The target is a PAS domain-containing protein from Rhodospirillales, possibly just one domain of the full protein. Its binding site combines helices, strands and loops, with greasy side chains lying among charged ones.

Target sequence: MADRPYRDFERADQAQTDKARLLFEYWLRLKRNGRPGPRTAFDPTEVPALLSSLLLGDIEADPFRVFFRLVGTKVAAFSRLDFSGRYLDALDYKGRDSIEWLECYRTLHATQIGIIGVNRVTWPDEAPMEYEFALLPLERDGDPAGSFIAIEVYDQLDPHLIEEMPEVRVFPNG

The starting design, a 71-residue minibinder: MTLEELIQAFYEAIPDKELREKFAEKVRKVAEGEGSPEEGLEAAFEILRAAVALYYDPEIYARFLEFLLRR

Here is the predicted structure of the unmutated complex.
Amino acid sequence: MADRPYRDFERADQAQTDKARLLFEYWLRLKRNGRPGPRTAFDPTEVPALLSSLLLGDIEADPFRVFFRLVGTKVAAFSRLDFSGRYLDALDYKGRDSIEWLECYRTLHATQIGIIGVNRVTWPDEAPMEYEFALLPLERDGDPAGSFIAIEVYDQLDPHLIEEMPEVRVFPNG
Amino acid sequence: MTLEELIQAFYEAIPDKELREKFAEKVRKVAEGEGSPEEGLEAAFEILRAAVALYYDPEIYARFLEFLLRR
Repeated sequence: MADRPYRDFERADQAQTDKARLLFEYWLRLKRNGRPGPRTAFDPTEVPALLSSLLLGDIEADPFRVFFRLVGTKVAAFSRLDFSGRYLDALDYKGRDSIEWLECYRTLHATQIGIIGVNRVTWPDEAPMEYEFALLPLERDGDPAGSFIAIEVYDQLDPHLIEEMPEVRVFPNG
Repeated sequence: MTLEELIQAFYEAIPDKELREKFAEKVRKVAEGEGSPEEGLEAAFEILRAAVALYYDPEIYARFLEFLLRR
């Protein structure tokens, strides 16, 4: 099999960026008996520096769907689309990503093990960009990966990304 | 928009009194710890968005944002 652009996220030192490492360390403190902590245990006031880079969402079964509850303002700007309140399979997203996101979320749900990697995205008529991402499971309604918290970090892996990120309205108006 | 206007919008969107008071108090402390009023307001905005998304369904989140746009 070709090398995957992501792997199991089991230790904080696997993170290349400070923000992904800090999220993992915080997420470990939420765990109970080796299992993901409940979504409601996450307190955004304890990690304010991470919030603009975060995604929060729910994973639904039968059919399998990923719903984004919250998309941080930097994520929306980078994606050129604020997809808060939308499903992954219904996005009008213009980037071409190296990560197969649906497969990535299926793996997270099936294994309940965090995922860390680097996504390479190509926009029409632009040079490719890379960023570190992490996905971590949260318990919801008895499903140990019924929710997730994720991070996308653009400014420590490829320093010119910050200067090239477009302006996007944060508020979900469609 | 001011920090107090943002906190008021959060109060009006959140039905649980204990929860809204907890986050409003914590948000003020975090915002006051930032290096500028603009940075403080941005941090407060992100915290309150996340709190609504974590505890409430998308309809309440949309009402929170709609309320902010009216102000």

Every structure and outcome here is a computer prediction, and nothing has been measured at the bench.

At the start, binder helix 3 lies across target Pro44, Leu51 and Leu70, while helix 2 rests against target Asp43, Thr45 and Pro48. Each round mutates the best design so far, called the reference. Residues belong to the binder unless marked as the target's.

Is binding better after p.Ala43Arg and p.Val52Ala? No, it is predicted to be about the same. Neither helix 3 position keeps a steady hold on the target, before or after. Elsewhere, Met1 finds target Pro172 and Val30 leaves target Pro48. The starting design remains the reference.

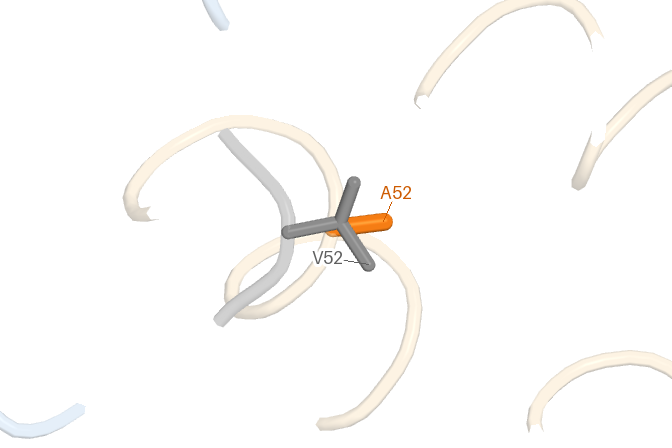
The p.Val52Ala site, with the old side chain gray and the new one orange; target residues, blue in these close-ups, are too distant to appear. Only one of the repeated predictions is pictured each time, with dashes for its possible hydrogen bonds; the text follows the consensus of the predictions, so the two can differ.

Would a variant with p.Gly33Lys, p.Ala50Phe and p.Tyr55Phe be preferred over the reference? Yes, it is predicted to bind better. Ala50, in helix 3, touched only target Pro44, whereas Phe50 also reaches target Leu51, Leu54, Leu56 and Leu70. Filling that greasy hollow is the likeliest explanation, though the mutations are not tested separately. Loop residue 55 loses its hydrogen bond to target Thr40 but still leans on it, and Lys33 makes no lasting contact. All three carry forward.

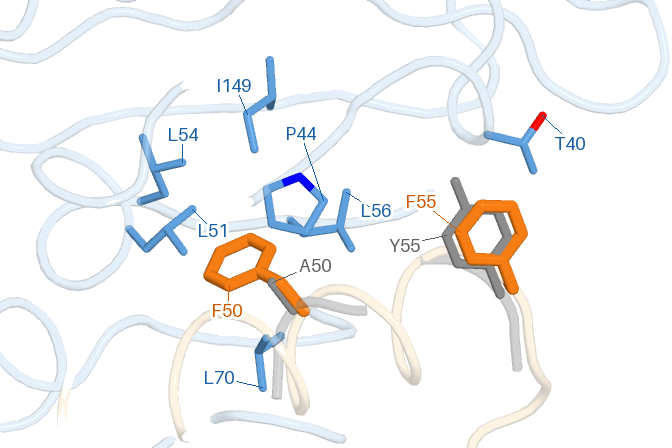
Mutations p.Ala50Phe and p.Tyr55Phe, with target Thr40, Pro44 and the neighboring leucines.

Do p.Arg49Glu, p.Ala53Leu and p.Leu54Arg hurt binding? Yes, predicted binding suffers badly, and no reliable bound arrangement emerges. In the reference, Arg49 and Ala53 hydrogen-bond to target Val71 and Arg69, while Leu54 nestles against target Phe42, Pro44 and Leu56. Reversing a charge, crowding a close approach and putting arginine near target Arg39 could each contribute.

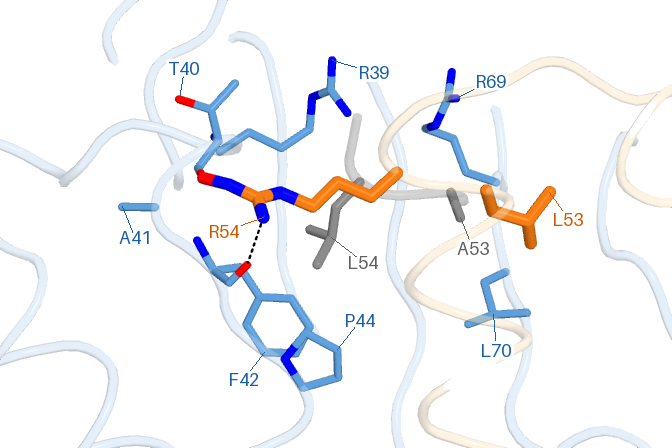
Mutations p.Leu54Arg and p.Ala53Leu, with target Arg39, Phe42, Pro44, Arg69 and Leu70.

Would switching to p.Val30Thr, p.Glu42Tyr, p.Ile47Leu and p.Asp57Glu improve the design? No, it is a large predicted setback. Thr30 only grazes target Pro48, and Leu54 slips off target Arg39. Yet Leu47 keeps isoleucine's partners, Tyr42 gains target Arg169 and Phe171, and position 57 stays marginal. The contacts don't explain so steep a fall.

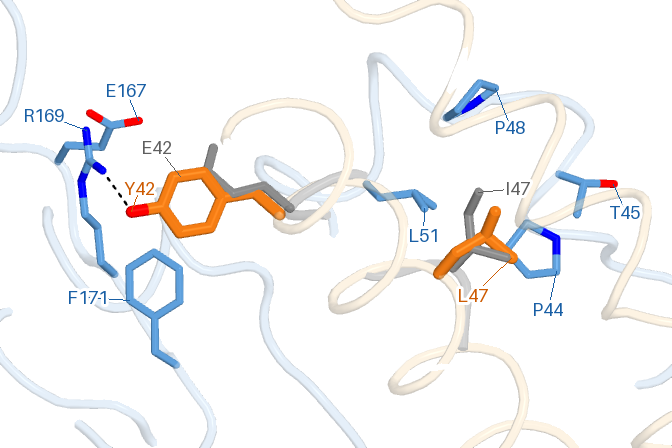
Mutations p.Ile47Leu and p.Glu42Tyr, with target Pro44, Thr45, Leu51, Arg169 and Phe171.

Which way does binding move with p.Glu42Arg, p.Phe50Val, p.Leu54Glu and p.Phe55Trp? Downward, in the prediction. Val50 falls short of target Leu51, Leu54 and Leu56. Glu54 forms salt bridges with target Arg39 and Arg69 but gives up target Phe42 and Pro44. Trp55 leaves target Thr40, and Arg42 just brushes target Thr73. The new charge pairs apparently cannot repay the lost hydrophobic packing.

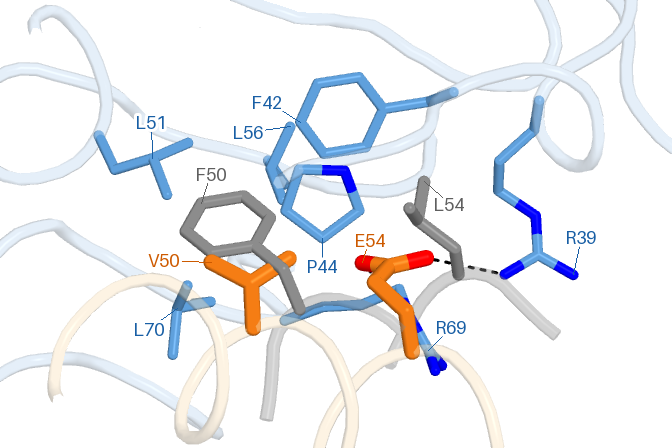
Mutations p.Phe50Val and p.Leu54Glu, with target Arg39, Phe42, Leu51, Leu56 and Arg69.

Is binding better after p.Ala53Ile, p.Phe55Thr, p.Asp57Tyr and p.Leu69Gly? No, it is predicted to be far worse. Ile53 sits against target Arg69 and Leu70, but the backbone hydrogen bonds from positions 53, 54 and 56 to the target's arginines vanish. The other new residues make no steady contact. A bulky residue at 53 may prop the backbones apart, and glycine may weaken helix 4.

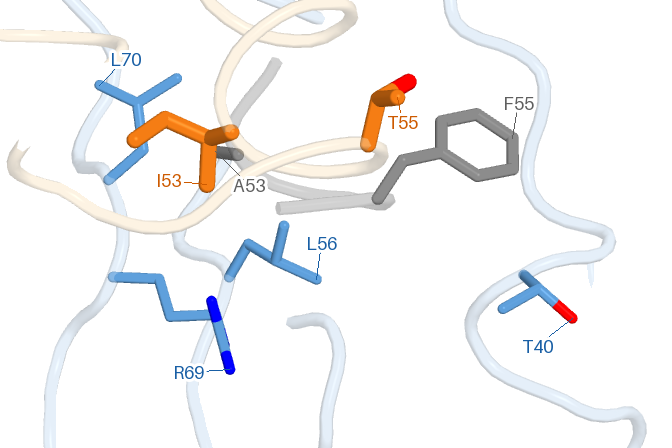
Mutations p.Ala53Ile and p.Phe55Thr, with target Thr40, Leu56, Arg69 and Leu70.

Would p.Lys26Arg, p.Arg49Gly and p.Phe50Val together beat the reference? No, the reference is expected to bind far better, and the variant has no trustworthy placement. Arginine keeps the charge that paired Lys26 with target Asp43. The other mutations strip large side chains from over target Leu70, which seems the more probable cause.

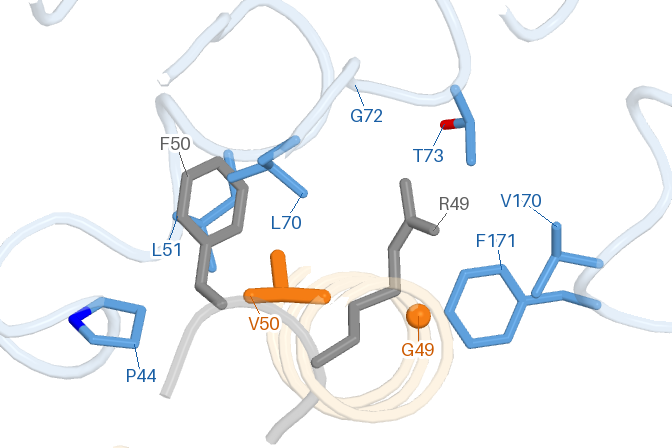
Mutations p.Phe50Val and p.Arg49Gly, with target Pro44, Leu51 and Leu70.

Do p.Met1Tyr and p.Arg49Trp harm binding? Yes, predicted binding suffers. Trp49 still covers target Leu70 but loses arginine's hydrogen bond to the backbone of target Val71. Tyr1 gains one to target Pro172, and Phe50 extends its packing, yet the design falls behind. Position 49 seems to need polar reach as well as bulk.

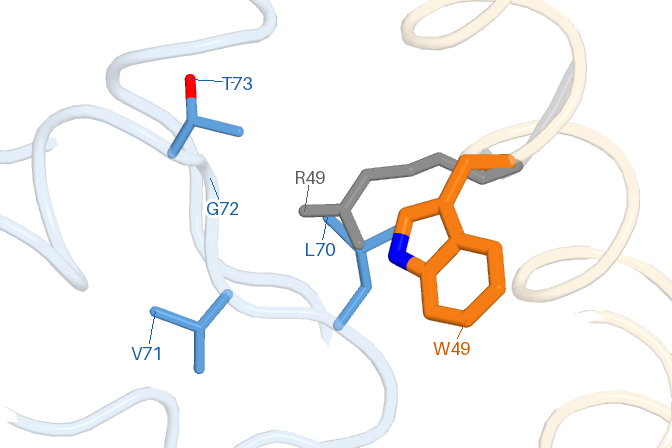
Mutation p.Arg49Trp, with target Leu70, Val71, Gly72 and Thr73.

Would adopting p.Phe45Met, p.Ile47Leu and p.Ala51Asp be an improvement? No, it is a severe predicted setback, with no dependable model of the complex. Phe45 had no steady contact, Ile47 lay on target Pro44, Thr45 and Leu51, and Ala51 skimmed that proline. A charge beside this nonpolar patch may be costly. Leu47 has also now appeared in two steep losses, though never alone.

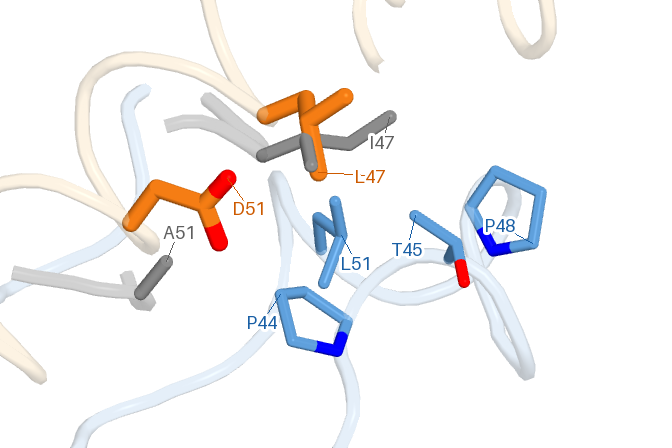
Mutations p.Ile47Leu and p.Ala51Asp, with target Pro44, Thr45, Pro48 and Leu51.

In which direction do p.Ala43Arg, p.Ala51Tyr, p.Ala53Ser and p.Tyr56Asp take binding? Upward: predicted binding improves. Arg43, idle in the first round, now rests on target Pro48 and hydrogen-bonds to its backbone. Tyr51 settles onto target Pro44, and little Ser53 preserves the backbone bond to target Arg69. Asp56 trades its own backbone bond for a salt bridge with target Arg39, despite the like charge of target Asp141 nearby. Arg49 also pairs with target Asp82. Better charge matching plausibly helps, but the credit is shared, and all four join the reference.

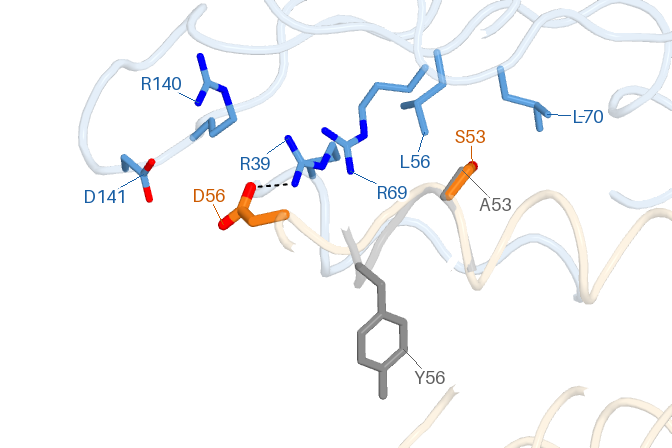
Mutations p.Ala53Ser and p.Tyr56Asp, with target Arg39, Arg69, Leu70 and Asp141.

Is binding better after p.Lys26Tyr, p.Phe45Leu and p.Asp56Asn? No, the prediction is much worse, and the binder shifts on the target. The salt bridges to target Asp43 and Arg39 disappear, with Tyr26 turning to target Pro48 and Asn56 to target Arg69. Leu45 loses target Val170 and Phe171, and Phe23 lifts off target Pro44 and Thr45. Those charges may help hold the binder in register.

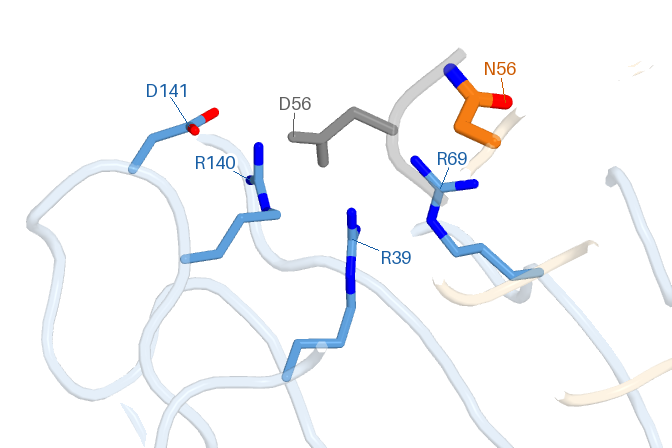
Mutation p.Asp56Asn, with target Arg39, Arg69, Arg140 and Asp141.

Would the variant with p.Glu42Ala, p.Ile47Met and p.Phe50Leu be preferred? No, the reference is predicted to bind better. Glu42 had little contact to lose, and Met47 keeps isoleucine's partners. Leu50, however, misses target Leu51, Leu54, Leu56 and Ile149. As with valine, a smaller greasy side chain appears to underfill the hollow.

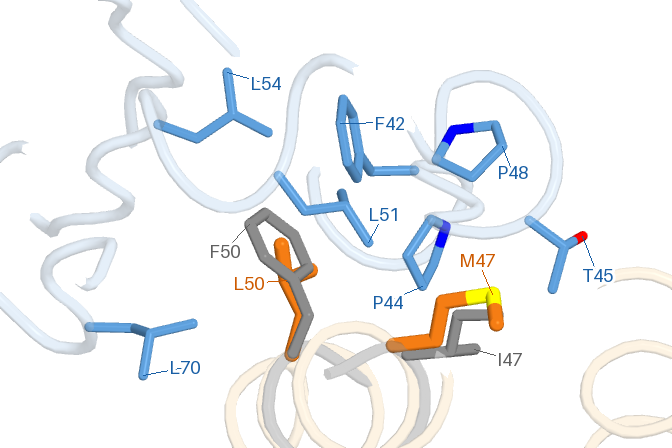
Mutations p.Phe50Leu and p.Ile47Met, with target Phe42, Pro44, Leu51, Leu54 and Leu70.

Do p.Phe23His, p.Leu41Phe and p.Phe55Leu hurt binding? Yes, heavily, by the prediction. The more polar His23 lets go of target Pro44 and Thr45, Phe41 loses target Phe171, and Arg49 parts from target Asp82. Leu55 retains the backbone bond that Phe55 now makes to target Arg69, so suspicion falls more on the lost packing.

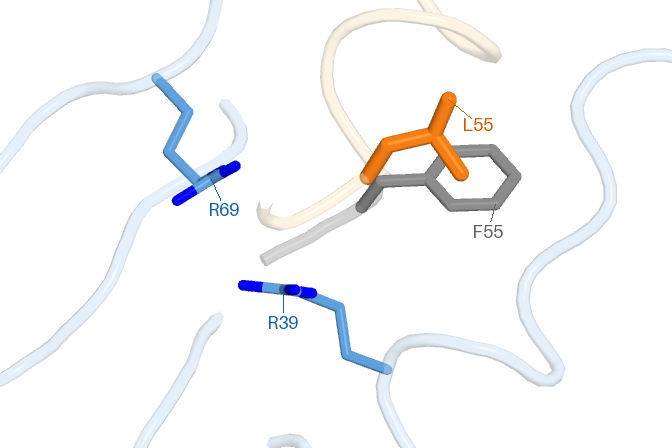
Mutation p.Phe55Leu, with target Arg39 and Arg69.

Would moving to p.Lys26His, p.Phe45Ile and p.Leu69Phe improve matters? No, it is a major predicted setback. His26, shorter and mostly uncharged, touches target Thr45 but forms no salt bridge with target Asp43. Positions 45 and 69 release the target's Val170 to Pro172 stretch. Phe23 detaches and Arg49 loses its bond to target Val71, suggesting a widely loosened interface.

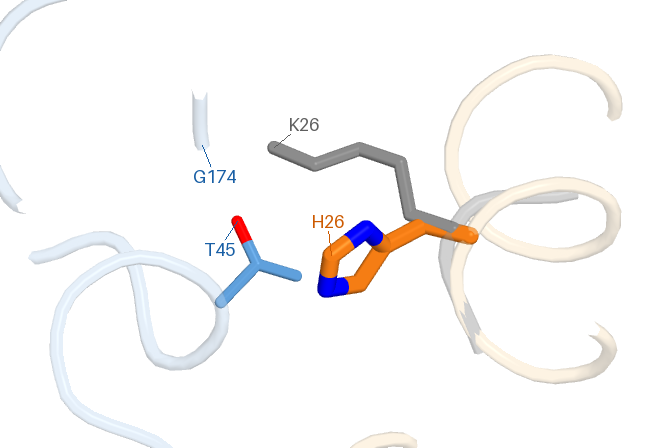
Mutation p.Lys26His near target Thr45 and Gly174, with the old binder overlaid on the new pose.

How does binding change with p.Glu42Asp, p.Glu46Ile and p.Tyr51Met? Predicted binding drops sharply. Ile46 still meets target Leu51, Met51 still meets target Pro44, and position 42 sheds only a faint touch. The mutated sites reveal little, but Phe23 again comes away from the target, and Phe45 loses target Val170.

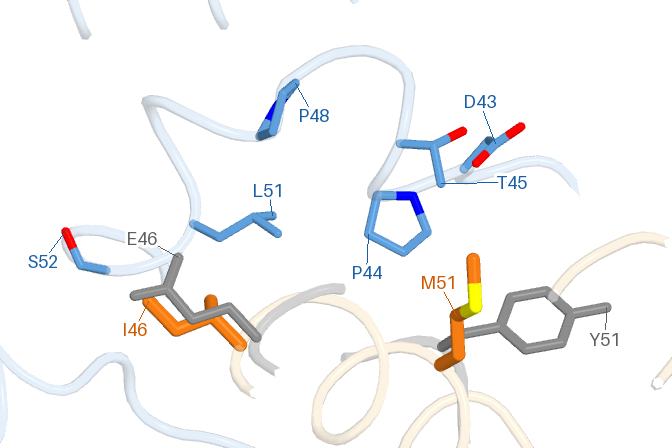
Mutations p.Glu46Ile and p.Tyr51Met, with target Pro44, Leu51 and Ser52.

Is binding better after p.Phe23Arg, p.Lys26Met and p.Asp56Asn? No, it is computed to be far worse. Arg23 abandons target Pro44 and Thr45, and Met26 touches that threonine but has no charge for target Asp43. Asn56 hydrogen-bonds to target Arg39 and Asp141 in place of the salt bridge. Any relief from repulsion seems outweighed by these losses.

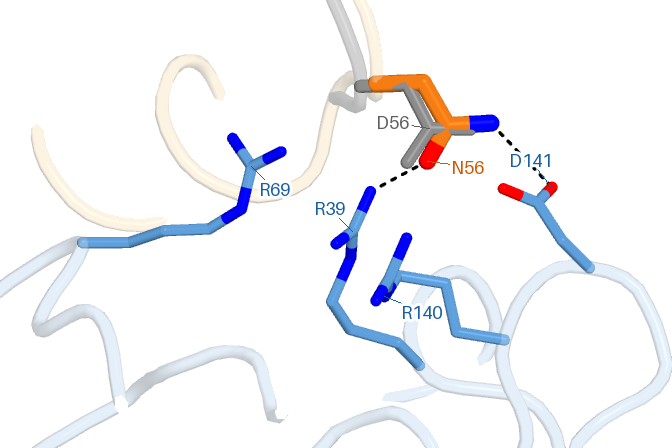
Mutation p.Asp56Asn, with target Arg39, Arg69, Arg140 and Asp141.

Would p.Leu19Ala with p.Tyr61Pro be preferred over the reference? Yes, this variant is predicted to bind better. Position 19, in helix 2, stays off the target, and Pro61, in helix 4, gives up tyrosine's contact with target Leu70. Asp56 gains a salt bridge with target Arg69, so the loop may settle differently, but the contacts offer no firm explanation. Both mutations carry forward.

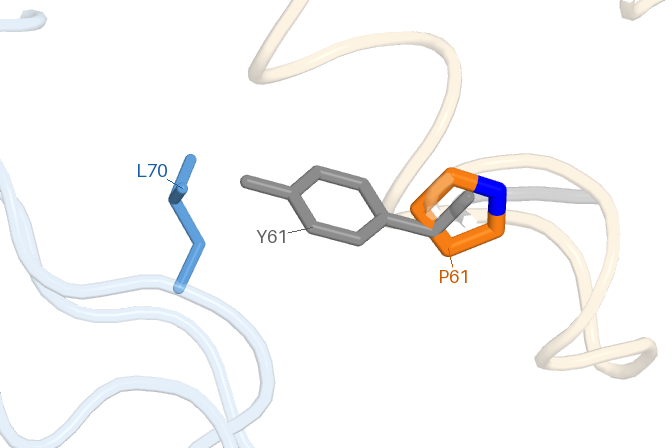
Mutation p.Tyr61Pro, with target Leu70.

Do p.Glu46Trp, p.Phe50Tyr and p.Phe55Tyr harm binding? Yes, predicted binding suffers greatly. Tyr50 hydrogen-bonds to the backbone of target Leu51 and Leu54 but loses target Phe42 and Ile149. Trp46 moves from target Leu51 to target Leu70 and Thr73, while Arg49 loses its bonds to target Val71 and Ser84. Tyr55 keeps its backbone bond. Burying a hydroxyl may be costly, and tryptophan may crowd Arg49.

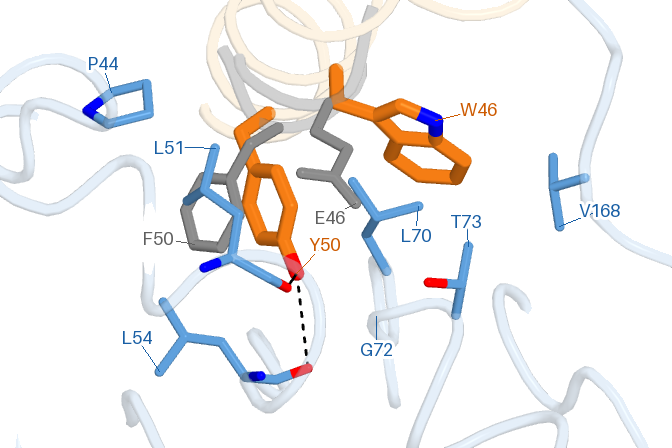
Mutations p.Phe50Tyr and p.Glu46Trp, with target Pro44, Leu51, Leu54, Leu70 and Thr73.

The best design overall is the reference from round 17. It is predicted to bind far better than the start, with a confidently modelled interface.

Final sequence: MTLEELIQAFYEAIPDKEAREKFAEKVRKVAEKEGSPEEGLERAFEILRFYVSLFDDPEIPARFLEFLLRR

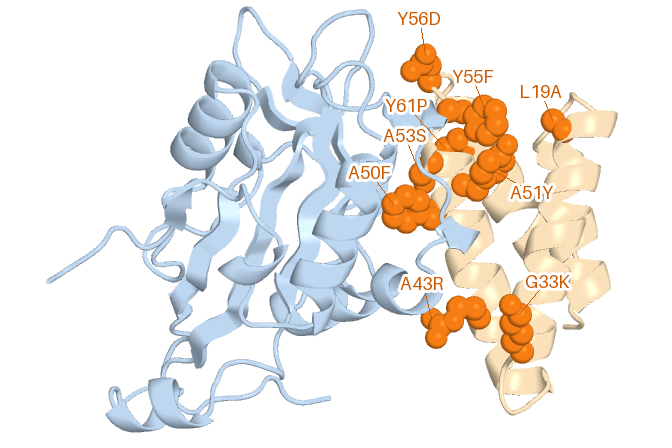
The final complex, target in pale blue and binder in pale orange, with side chains that differ from the start as orange spheres.

Mutations always came in groups, so preferences at single positions are inferences. The predictions favor a hydrophobic center, with Phe50 filling the target's leucine-lined hollow, Ile47 and Leu54 beside it, and Phe23 and Tyr51 over target Pro44. Around that center they favor matched polar partners: Lys26 for target Asp43, Arg43 for the backbone of target Pro48, Arg49 for target Val71, Asp82 and Ser84, and Asp56 for target Arg39 and Arg69. A small residue at 53 appears to let the backbone approach target Arg69. They disfavor shrinking or hydroxylating Phe50, placing polar residues at 23 or charges at 54, adding bulk at 53, and removing the charges at 26, 49 and 56.